# Substitutions in a nanobody against an XRE family regulator

The target was an XRE family transcriptional regulator from Clostridium perfringens.

Target sequence: MIMKINNKEYIDKVNELRMLRKRLKLSLKQVGENLNISRSALSQFEAFRATLSNENIKKYERLLEKIQTYR

Starting nanobody (the binder), numbered sequentially along the chain: EVQLQASGGGFVQPGGSLRLSCAASGATLSNYSPGWFRQAPGKEREFVSAILRLGPILHYYADSVKGRFTISRDNSKNTVYLQMNSLRAEDTATYYCAWQDSIGLGGGRFYWGQGTQVTVSS

Computed backbone of the complex, before any changes:
Amino acid sequence: MIMKINNKEYIDKVNELRMLRKRLKLSLKQVGENLNISRSALSQFEAFRATLSNENIKKYERLLEKIQTYR
Amino acid sequence: EVQLQASGGGFVQPGGSLRLSCAASGATLSNYSPGWFRQAPGKEREFVSAILRLGPILHYYADSVKGRFTISRDNSKNTVYLQMNSLRAEDTATYYCAWQDSIGLGGGRFYWGQGTQVTVSS
Repeated sequence: MIMKINNKEYIDKVNELRMLRKRLKLSLKQVGENLNISRSALSQFEAFRATLSNENIKKYERLLEKIQTYR
Repeated sequence: EVQLQASGGGFVQPGGSLRLSCAASGATLSNYSPGWFRQAPGKEREFVSAILRLGPILHYYADSVKGRFTISRDNSKNTVYLQMNSLRAEDTATYYCAWQDSIGLGGGRFYWGQGTQVTVSS
């Protein structure tokens, strides 16, 4: 199992993204389709079993921020 | 100047259907993320549905309307639609269309249309 357990900022960011996704009622499938990332890769990312590129993490954050402007 | 005109509201029985339209002038729909909102008397305006343009297109719905409402658009007519099926009394509200500038990240400016009344009653 690969984890980035020595970076509190990273862990906080992943948890924030997961909680916001759930609050916005977005499935991993919906996010993955929009970001062109597999549902499995996103699931592993949110479970701290794998990471995404910095570019994809930023795209995930930007997607959620945009959706929030509607809610 | 961006101008939005919503239409298609009316009176309908529970279980019925309505289709709302929102046409724009002064802006090209393909550059925006359009959405629908509604407001019942005495309540805050609430989100209904949107087409978000952040990479691939995402059709997004409030839980209360999922499976009953469908948002769509026709870029050639510069128009956004909301097909409302299986309507319930709780769907009674003034419906507003709004288009958000989707070119940048974060909060873009919203342009709002005039509301159209939807009343669902026996």

All structures and binding outcomes here were predicted by computation, not measured in an assay.

1. Leucine 54 to isoleucine and proline 56 to arginine in CDR2, with glycine 108 to leucine in CDR3, were predicted to strengthen the interface. The starting nanobody had no reliable placement. Now Ile54 lay against the target's Arg62, Leu63 and Lys66, and the backbones of Ile54 and Arg56 hydrogen-bonded to its Asn34. Leu108 made no lasting contact. This variant became the parent sequence.

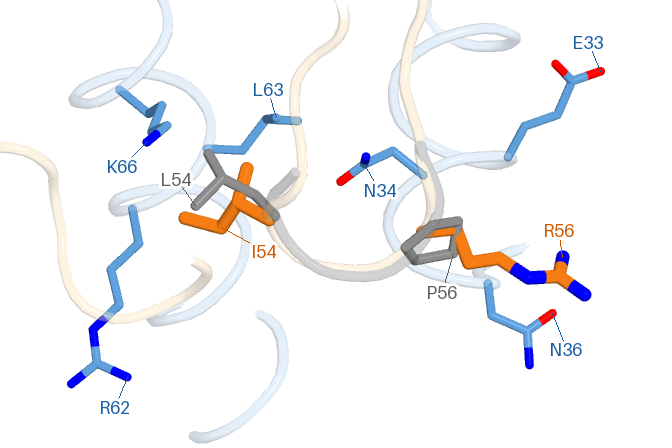
Leucine 54 to isoleucine and proline 56 to arginine near Asn34, Arg62, Leu63 and Lys66, with old side chains gray, new ones orange and target residues blue. Dashes in these pictures mark polar contacts in a single prediction; the description keeps to bonds found in a majority of the models.

2. With leucine 52 to isoleucine in CDR2, the binder was expected to bind more tightly. Both isomers rested on the target's Ile67 and Tyr70, while binder Arg56 gained a hydrogen bond to target Asn36. Isoleucine branches nearer the backbone, which may have steadied the loop. The substitution was kept.

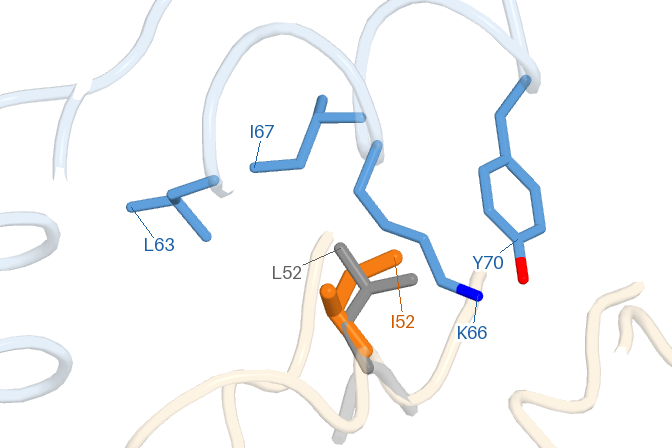
Leucine 52 to isoleucine, near target Ile67 and Tyr70.

3. The predicted binding call for glycine 55 to aspartate in CDR2 was a loss. Glycine had only grazed the target's Asn34, whereas aspartate reached its Leu35 and formed a salt bridge with Lys59. However, binder Ile54 lost its hold on target Asn34 and Lys66, suggesting that the loop paid for the bridge by shifting. The parent sequence stood.

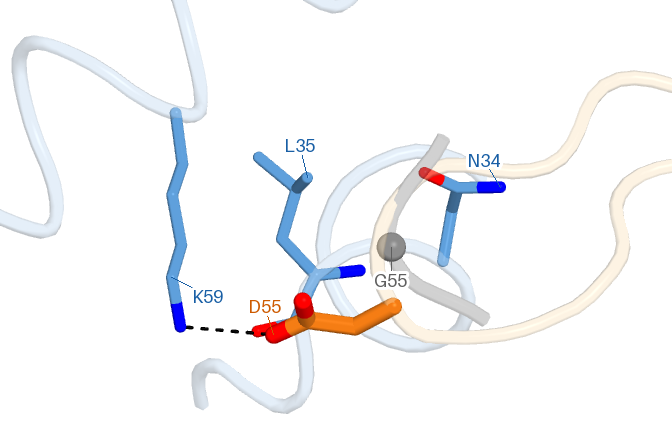
Glycine 55 to aspartate, near target Asn34, Leu35 and Lys59.

4. With isoleucine 52 to tyrosine, arginine 56 to histidine and phenylalanine 110 to isoleucine (CDR3), modelled recognition was far poorer than in the parent sequence. No reliable placement remained. All three original residues had touched the target, Phe110 at its Thr69 and Tyr70, so none could be singled out.

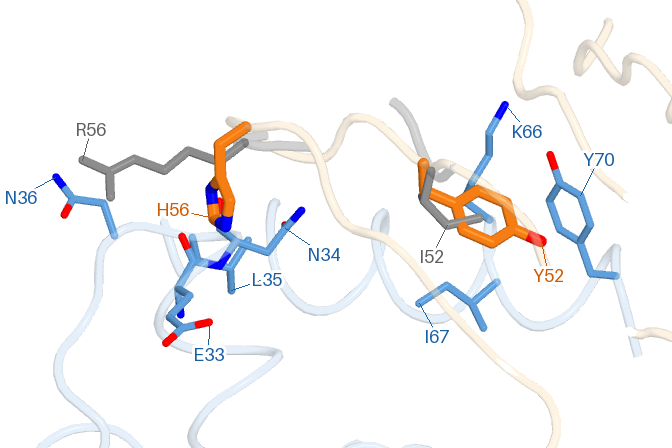
Isoleucine 52 to tyrosine and arginine 56 to histidine, laid onto the earlier design's pose near target Asn34, Asn36, Ile67 and Tyr70.

5. For isoleucine 52 to serine with arginine 56 to threonine, the computed verdict was a large loss. Again the binder could not be placed confidently. These short, polar side chains probably offered neither isoleucine's hydrophobic surface nor arginine's reach.

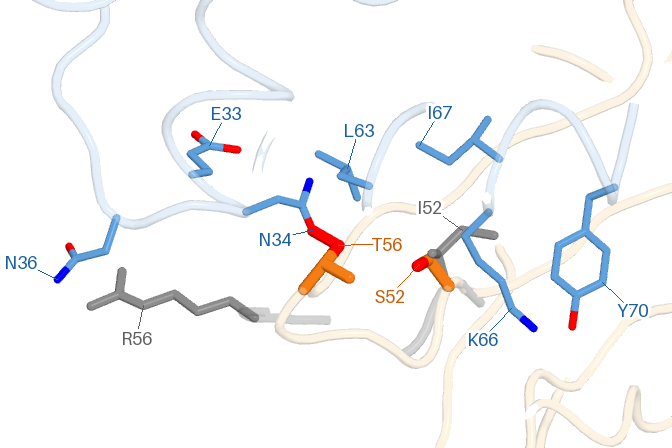
Isoleucine 52 to serine and arginine 56 to threonine, near target Asn34, Asn36, Ile67 and Tyr70.

6. The form carrying isoleucine 52 to leucine and isoleucine 103 to phenylalanine (CDR3) was predicted to perform far worse than the parent sequence. Leu52 still met the target's Ile67 and Tyr70, and position 103 lost only a glancing touch on its Lys66. The direction agreed with variant 2, but the contacts did not explain the size.

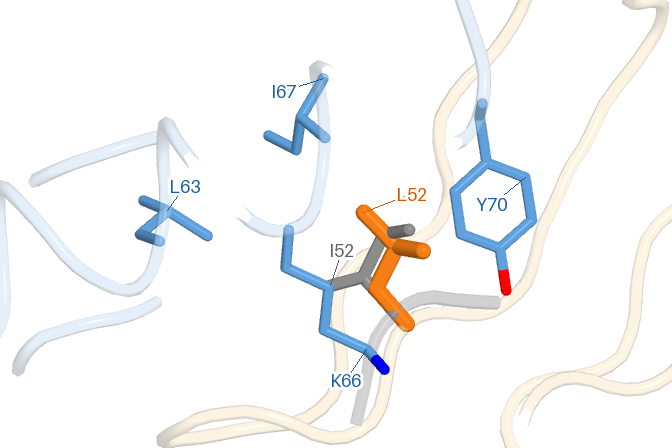
Isoleucine 52 to leucine, near target Ile67 and Tyr70.

7. The model indicated that glutamine 100 to leucine in CDR3 greatly weakened the interface. Leucine lay against the target's Lys66, Thr69 and Tyr70 but could not make glutamine's hydrogen bonds to the first two. Binder Ile54 also lost its bond to target Asn34, and new bonds from CDR1 apparently did not compensate. The parent sequence stayed.

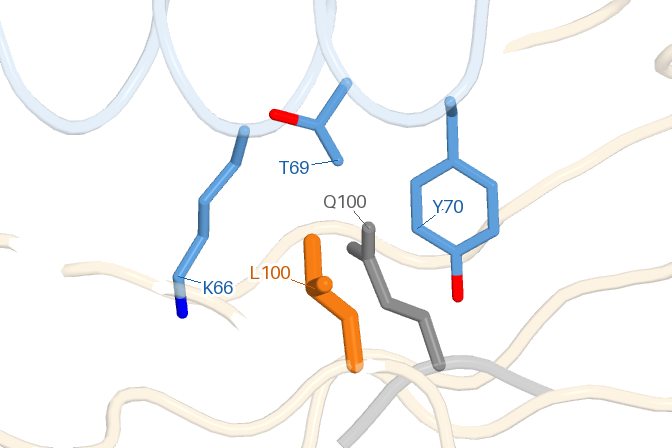
Glutamine 100 to leucine, near target Lys66, Thr69 and Tyr70.

8. Once glutamine 100 to leucine was combined with arginine 53 to threonine and isoleucine 57 to proline in CDR2, predicted binding was tighter. Leu100 made the same contacts as in variant 7, and Thr53 and Pro57 only brushed the target. Binder Ile52, however, gained a backbone bond to target Asn34 and contact with Leu63. One or both CDR2 substitutions may have reshaped that loop favorably. All three were carried forward.

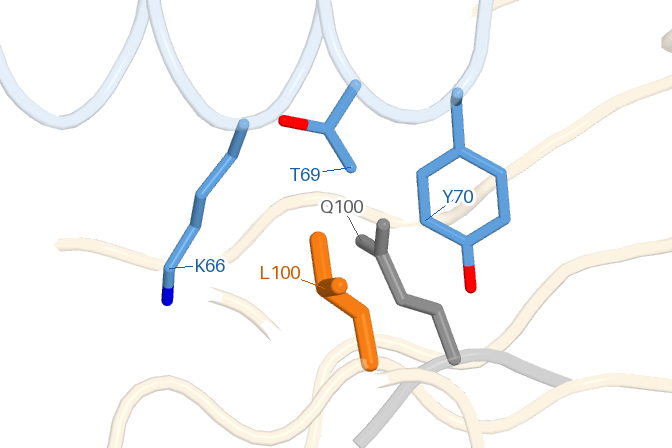
Glutamine 100 to leucine, with target Lys66, Thr69 and Tyr70.

9. For arginine 56 to histidine, proline 57 to tyrosine and glycine 106 to arginine (CDR3), the computed call was a loss. His56 no longer reached the target's Asn36, and binder Ile52 and Gly55 lost backbone bonds to its Asn34. Tyr57 scarcely met the target and Arg106 made no stable contact, so a disturbed CDR2 was the likely cause.

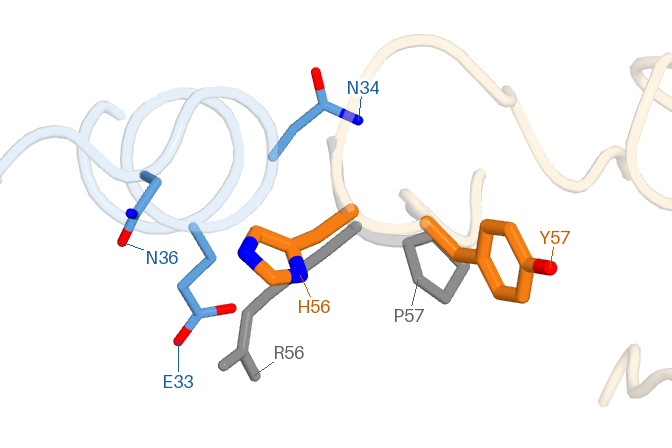
Arginine 56 to histidine and proline 57 to tyrosine, near target Glu33, Asn34 and Asn36.

10. In the glycine 55 to aspartate variant of the current parent sequence, predicted recognition improved. Asp55 kept glycine's backbone bond to the target's Asn34 and added contact with Leu35 and the salt bridge to Lys59. Unlike in variant 3, binder Ile54 lost nothing, suggesting that the loop could now accommodate aspartate. It was retained.

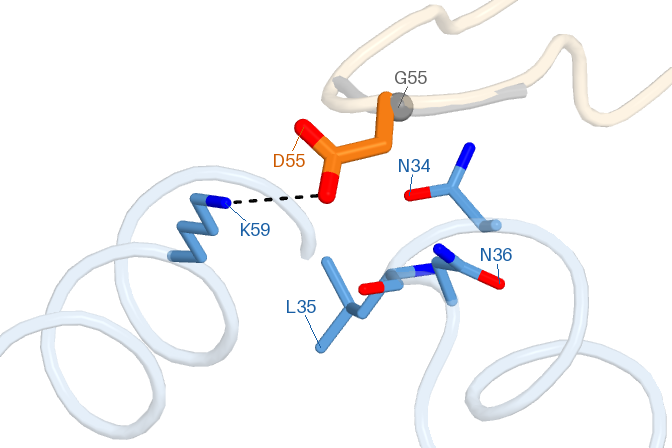
Glycine 55 to aspartate, near target Asn34, Leu35, Asn36 and Lys59.

11. For serine 33 to aspartate in CDR1 with phenylalanine 110 to leucine, the modelled verdict was a gain. Asp33 preserved a backbone bond to the target's Tyr70 and added a salt bridge to its Lys66. The smaller Leu110 kept target Tyr70 but released Thr69. The charge pairing was a plausible cause, though never isolated. Both substitutions were kept.

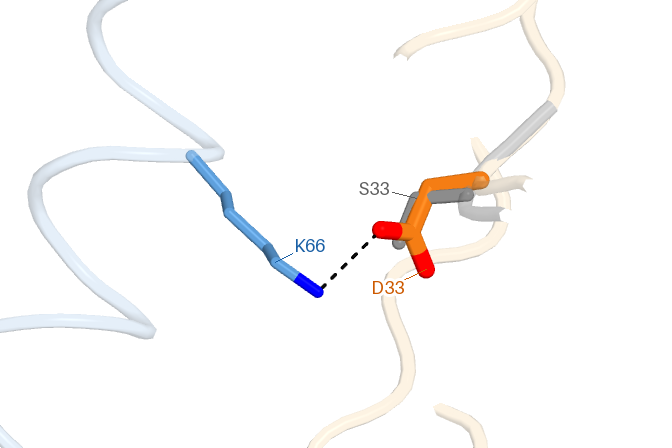
Serine 33 to aspartate, near target Lys66.

12. The form with alanine 50 to lysine (CDR2) and alanine 98 to proline (CDR3) was expected to perform far worse. Lys50 traded contact with the target's Tyr70 for bonds to the backbone of its Lys66 and Thr69. Pro98, lacking an amide hydrogen, lost alanine's backbone bond to Tyr70. Binder Asp33, Gly35 and Phe47 also let go of that tyrosine, suggesting its pocket had been disrupted.

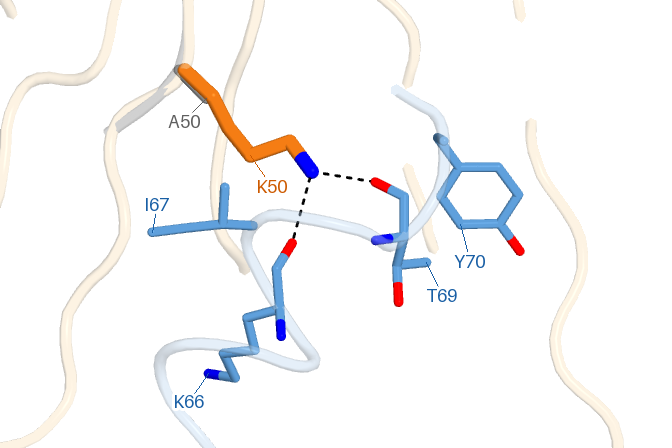
Alanine 50 to lysine, near target Lys66, Thr69 and Tyr70.

13. According to the model, leucine 105 to proline in CDR3 left the interface about as strong. Neither residue engaged the target consistently, which probably explained the tolerance. The parent sequence was unchanged.

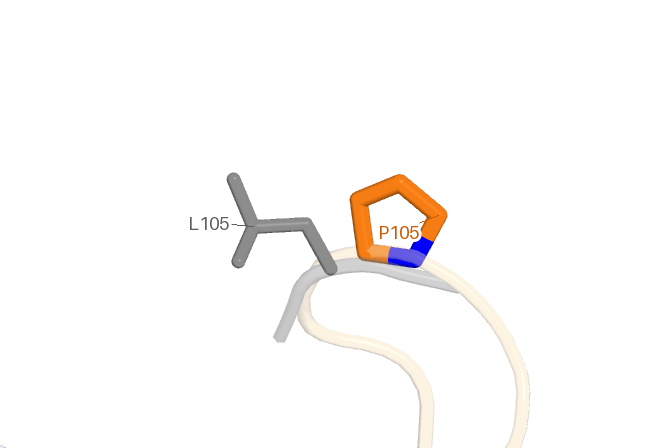
Leucine 105 to proline, with no target residue close enough to draw.

14. With leucine 58 to valine in CDR2, the binder was predicted to bind much as before. Valine kept the target's Asn34 and exchanged Gln30 for Glu33. Binder Tyr60 picked up target Gln30 and Asn34, seemingly offsetting losses elsewhere. The parent sequence kept leucine.

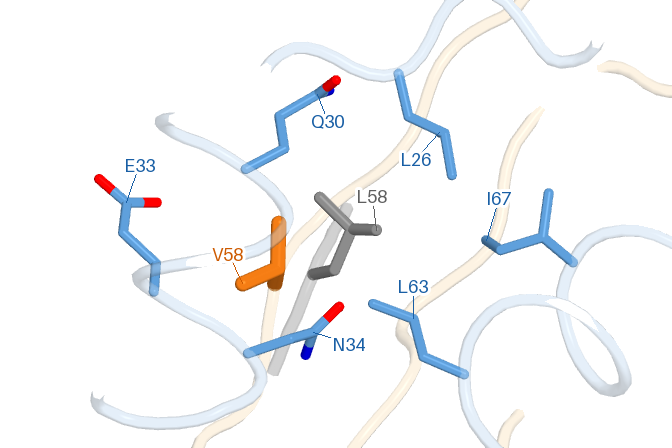
Leucine 58 to valine, near target Gln30, Glu33 and Asn34.

15. The predicted call for alanine 50 to aspartate, leucine 100 to methionine and leucine 108 to tryptophan was a large loss. Each added something on the target: a salt bridge to Arg71, a backbone bond to Tyr70 and contact with Thr69, respectively. Yet binder Phe47 lost target Tyr70, and Ile52 lost Leu63. Crowding or a buried charge may have outweighed the additions.

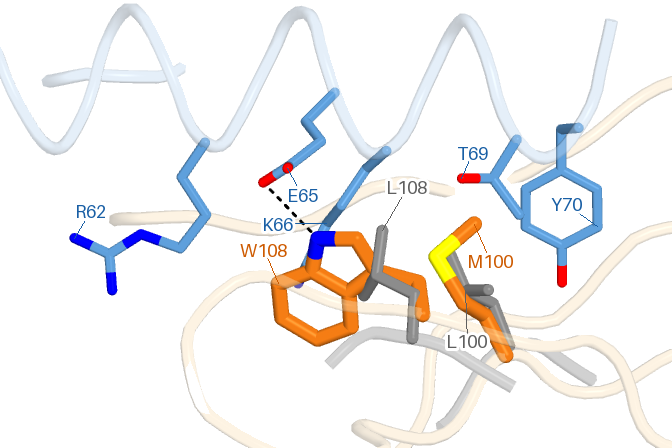
Leucine 100 to methionine and leucine 108 to tryptophan, near target Arg62, Lys66, Thr69 and Tyr70.

16. With isoleucine 52 to valine, arginine 56 to proline and isoleucine 103 to serine, computed recognition was far poorer. The shorter Val52 retained only the target's Leu63, and Pro56 lost target Asn36 and part of the backbone bonding to Asn34. Position 103 made no regular contact either way, pointing toward the CDR2 pair.

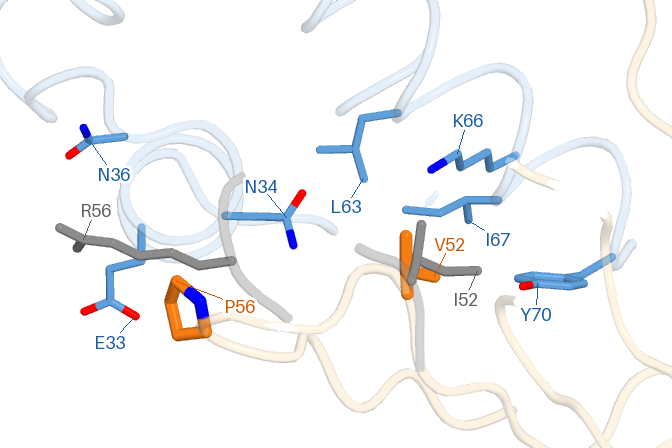
Isoleucine 52 to valine and arginine 56 to proline, near target Asn34, Asn36, Leu63 and Tyr70.

17. For arginine 56 to lysine with glycine 104 to proline (CDR3), the predicted verdict was neutral. Lys56 lost the target's Glu33 and Asn36 but kept the backbone bonds to Asn34, suggesting that those mattered more. Position 104 had no steady partner before or after. The parent sequence was retained.

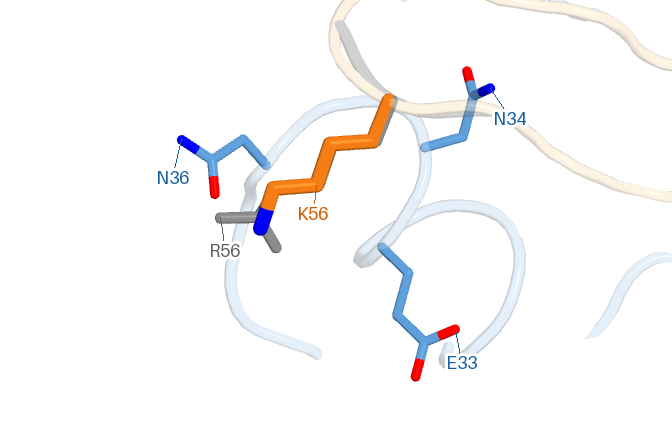
Arginine 56 to lysine, near target Glu33, Asn34 and Asn36.

18. The isoleucine 52 to tryptophan form was modelled as performing far worse than the parent sequence. Tryptophan kept the target's Asn34 and Tyr70 but traded Leu63 and Lys66 for Ile67, while binder Tyr60 lost target Ile67 and Arg71. The large ring probably displaced its neighbors.

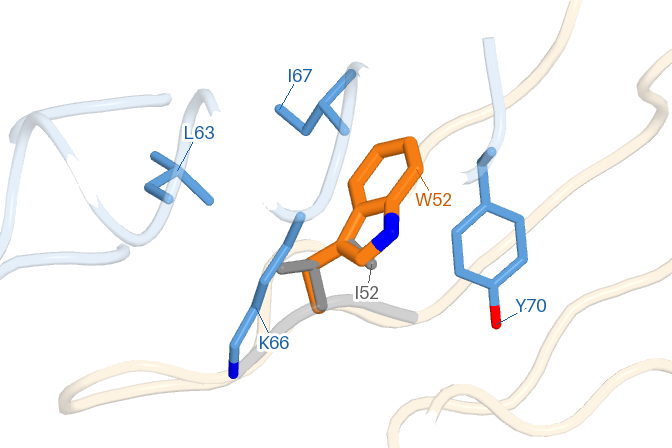
Isoleucine 52 to tryptophan, near target Leu63, Lys66, Ile67 and Tyr70.

The best design was variant 11, which accumulated the substitutions of variants 1, 2, 8 and 10. It had a confidently modelled interface and was predicted to bind far better than the starting nanobody.

Final sequence: EVQLQASGGGFVQPGGSLRLSCAASGATLSNYDPGWFRQAPGKEREFVSAIITIDRPLHYYADSVKGRFTISRDNSKNTVYLQMNSLRAEDTATYYCAWLDSIGLGGLRLYWGQGTQVTVSS

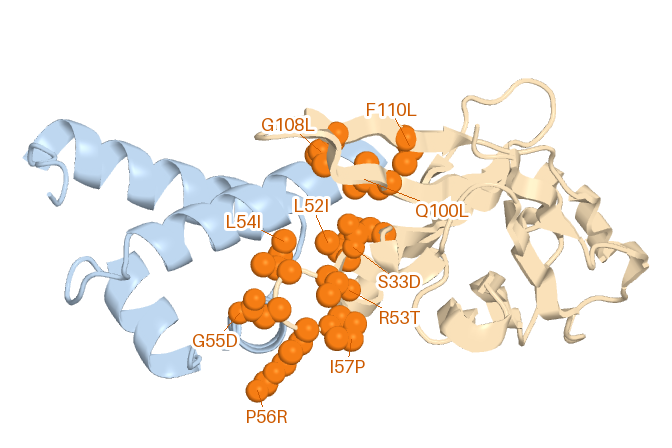
The final complex, with the target pale blue, the binder pale orange and side chains that differ from the start as orange spheres.

The predictions favored a snug pocket around the target's Tyr70, lined by binder Phe37, Phe47, Ala50, Ile52, Leu100 and Leu110, with backbone hydrogen bonds from positions 33, 35 and 98. They also favored a CDR2 whose backbone gripped target Asn34, with hydrophobic Ile54 against the target's Leu35 and Leu63, and a long, basic residue at 56. Aspartates at binder positions 33 and 55 complemented target Lys66 and Lys59. Asp55 and Leu100 appeared in improved designs only alongside Thr53 and Pro57.

The predictions argued against replacing isoleucine at 52, where leucine and tryptophan each fared worse as the sole difference. Charge at 50, proline at 98, and histidine, threonine or proline at 56 also looked worth avoiding, though each was judged only alongside other substitutions. Extra contacts did not improve predicted binding when they came at the expense of the pocket around Tyr70.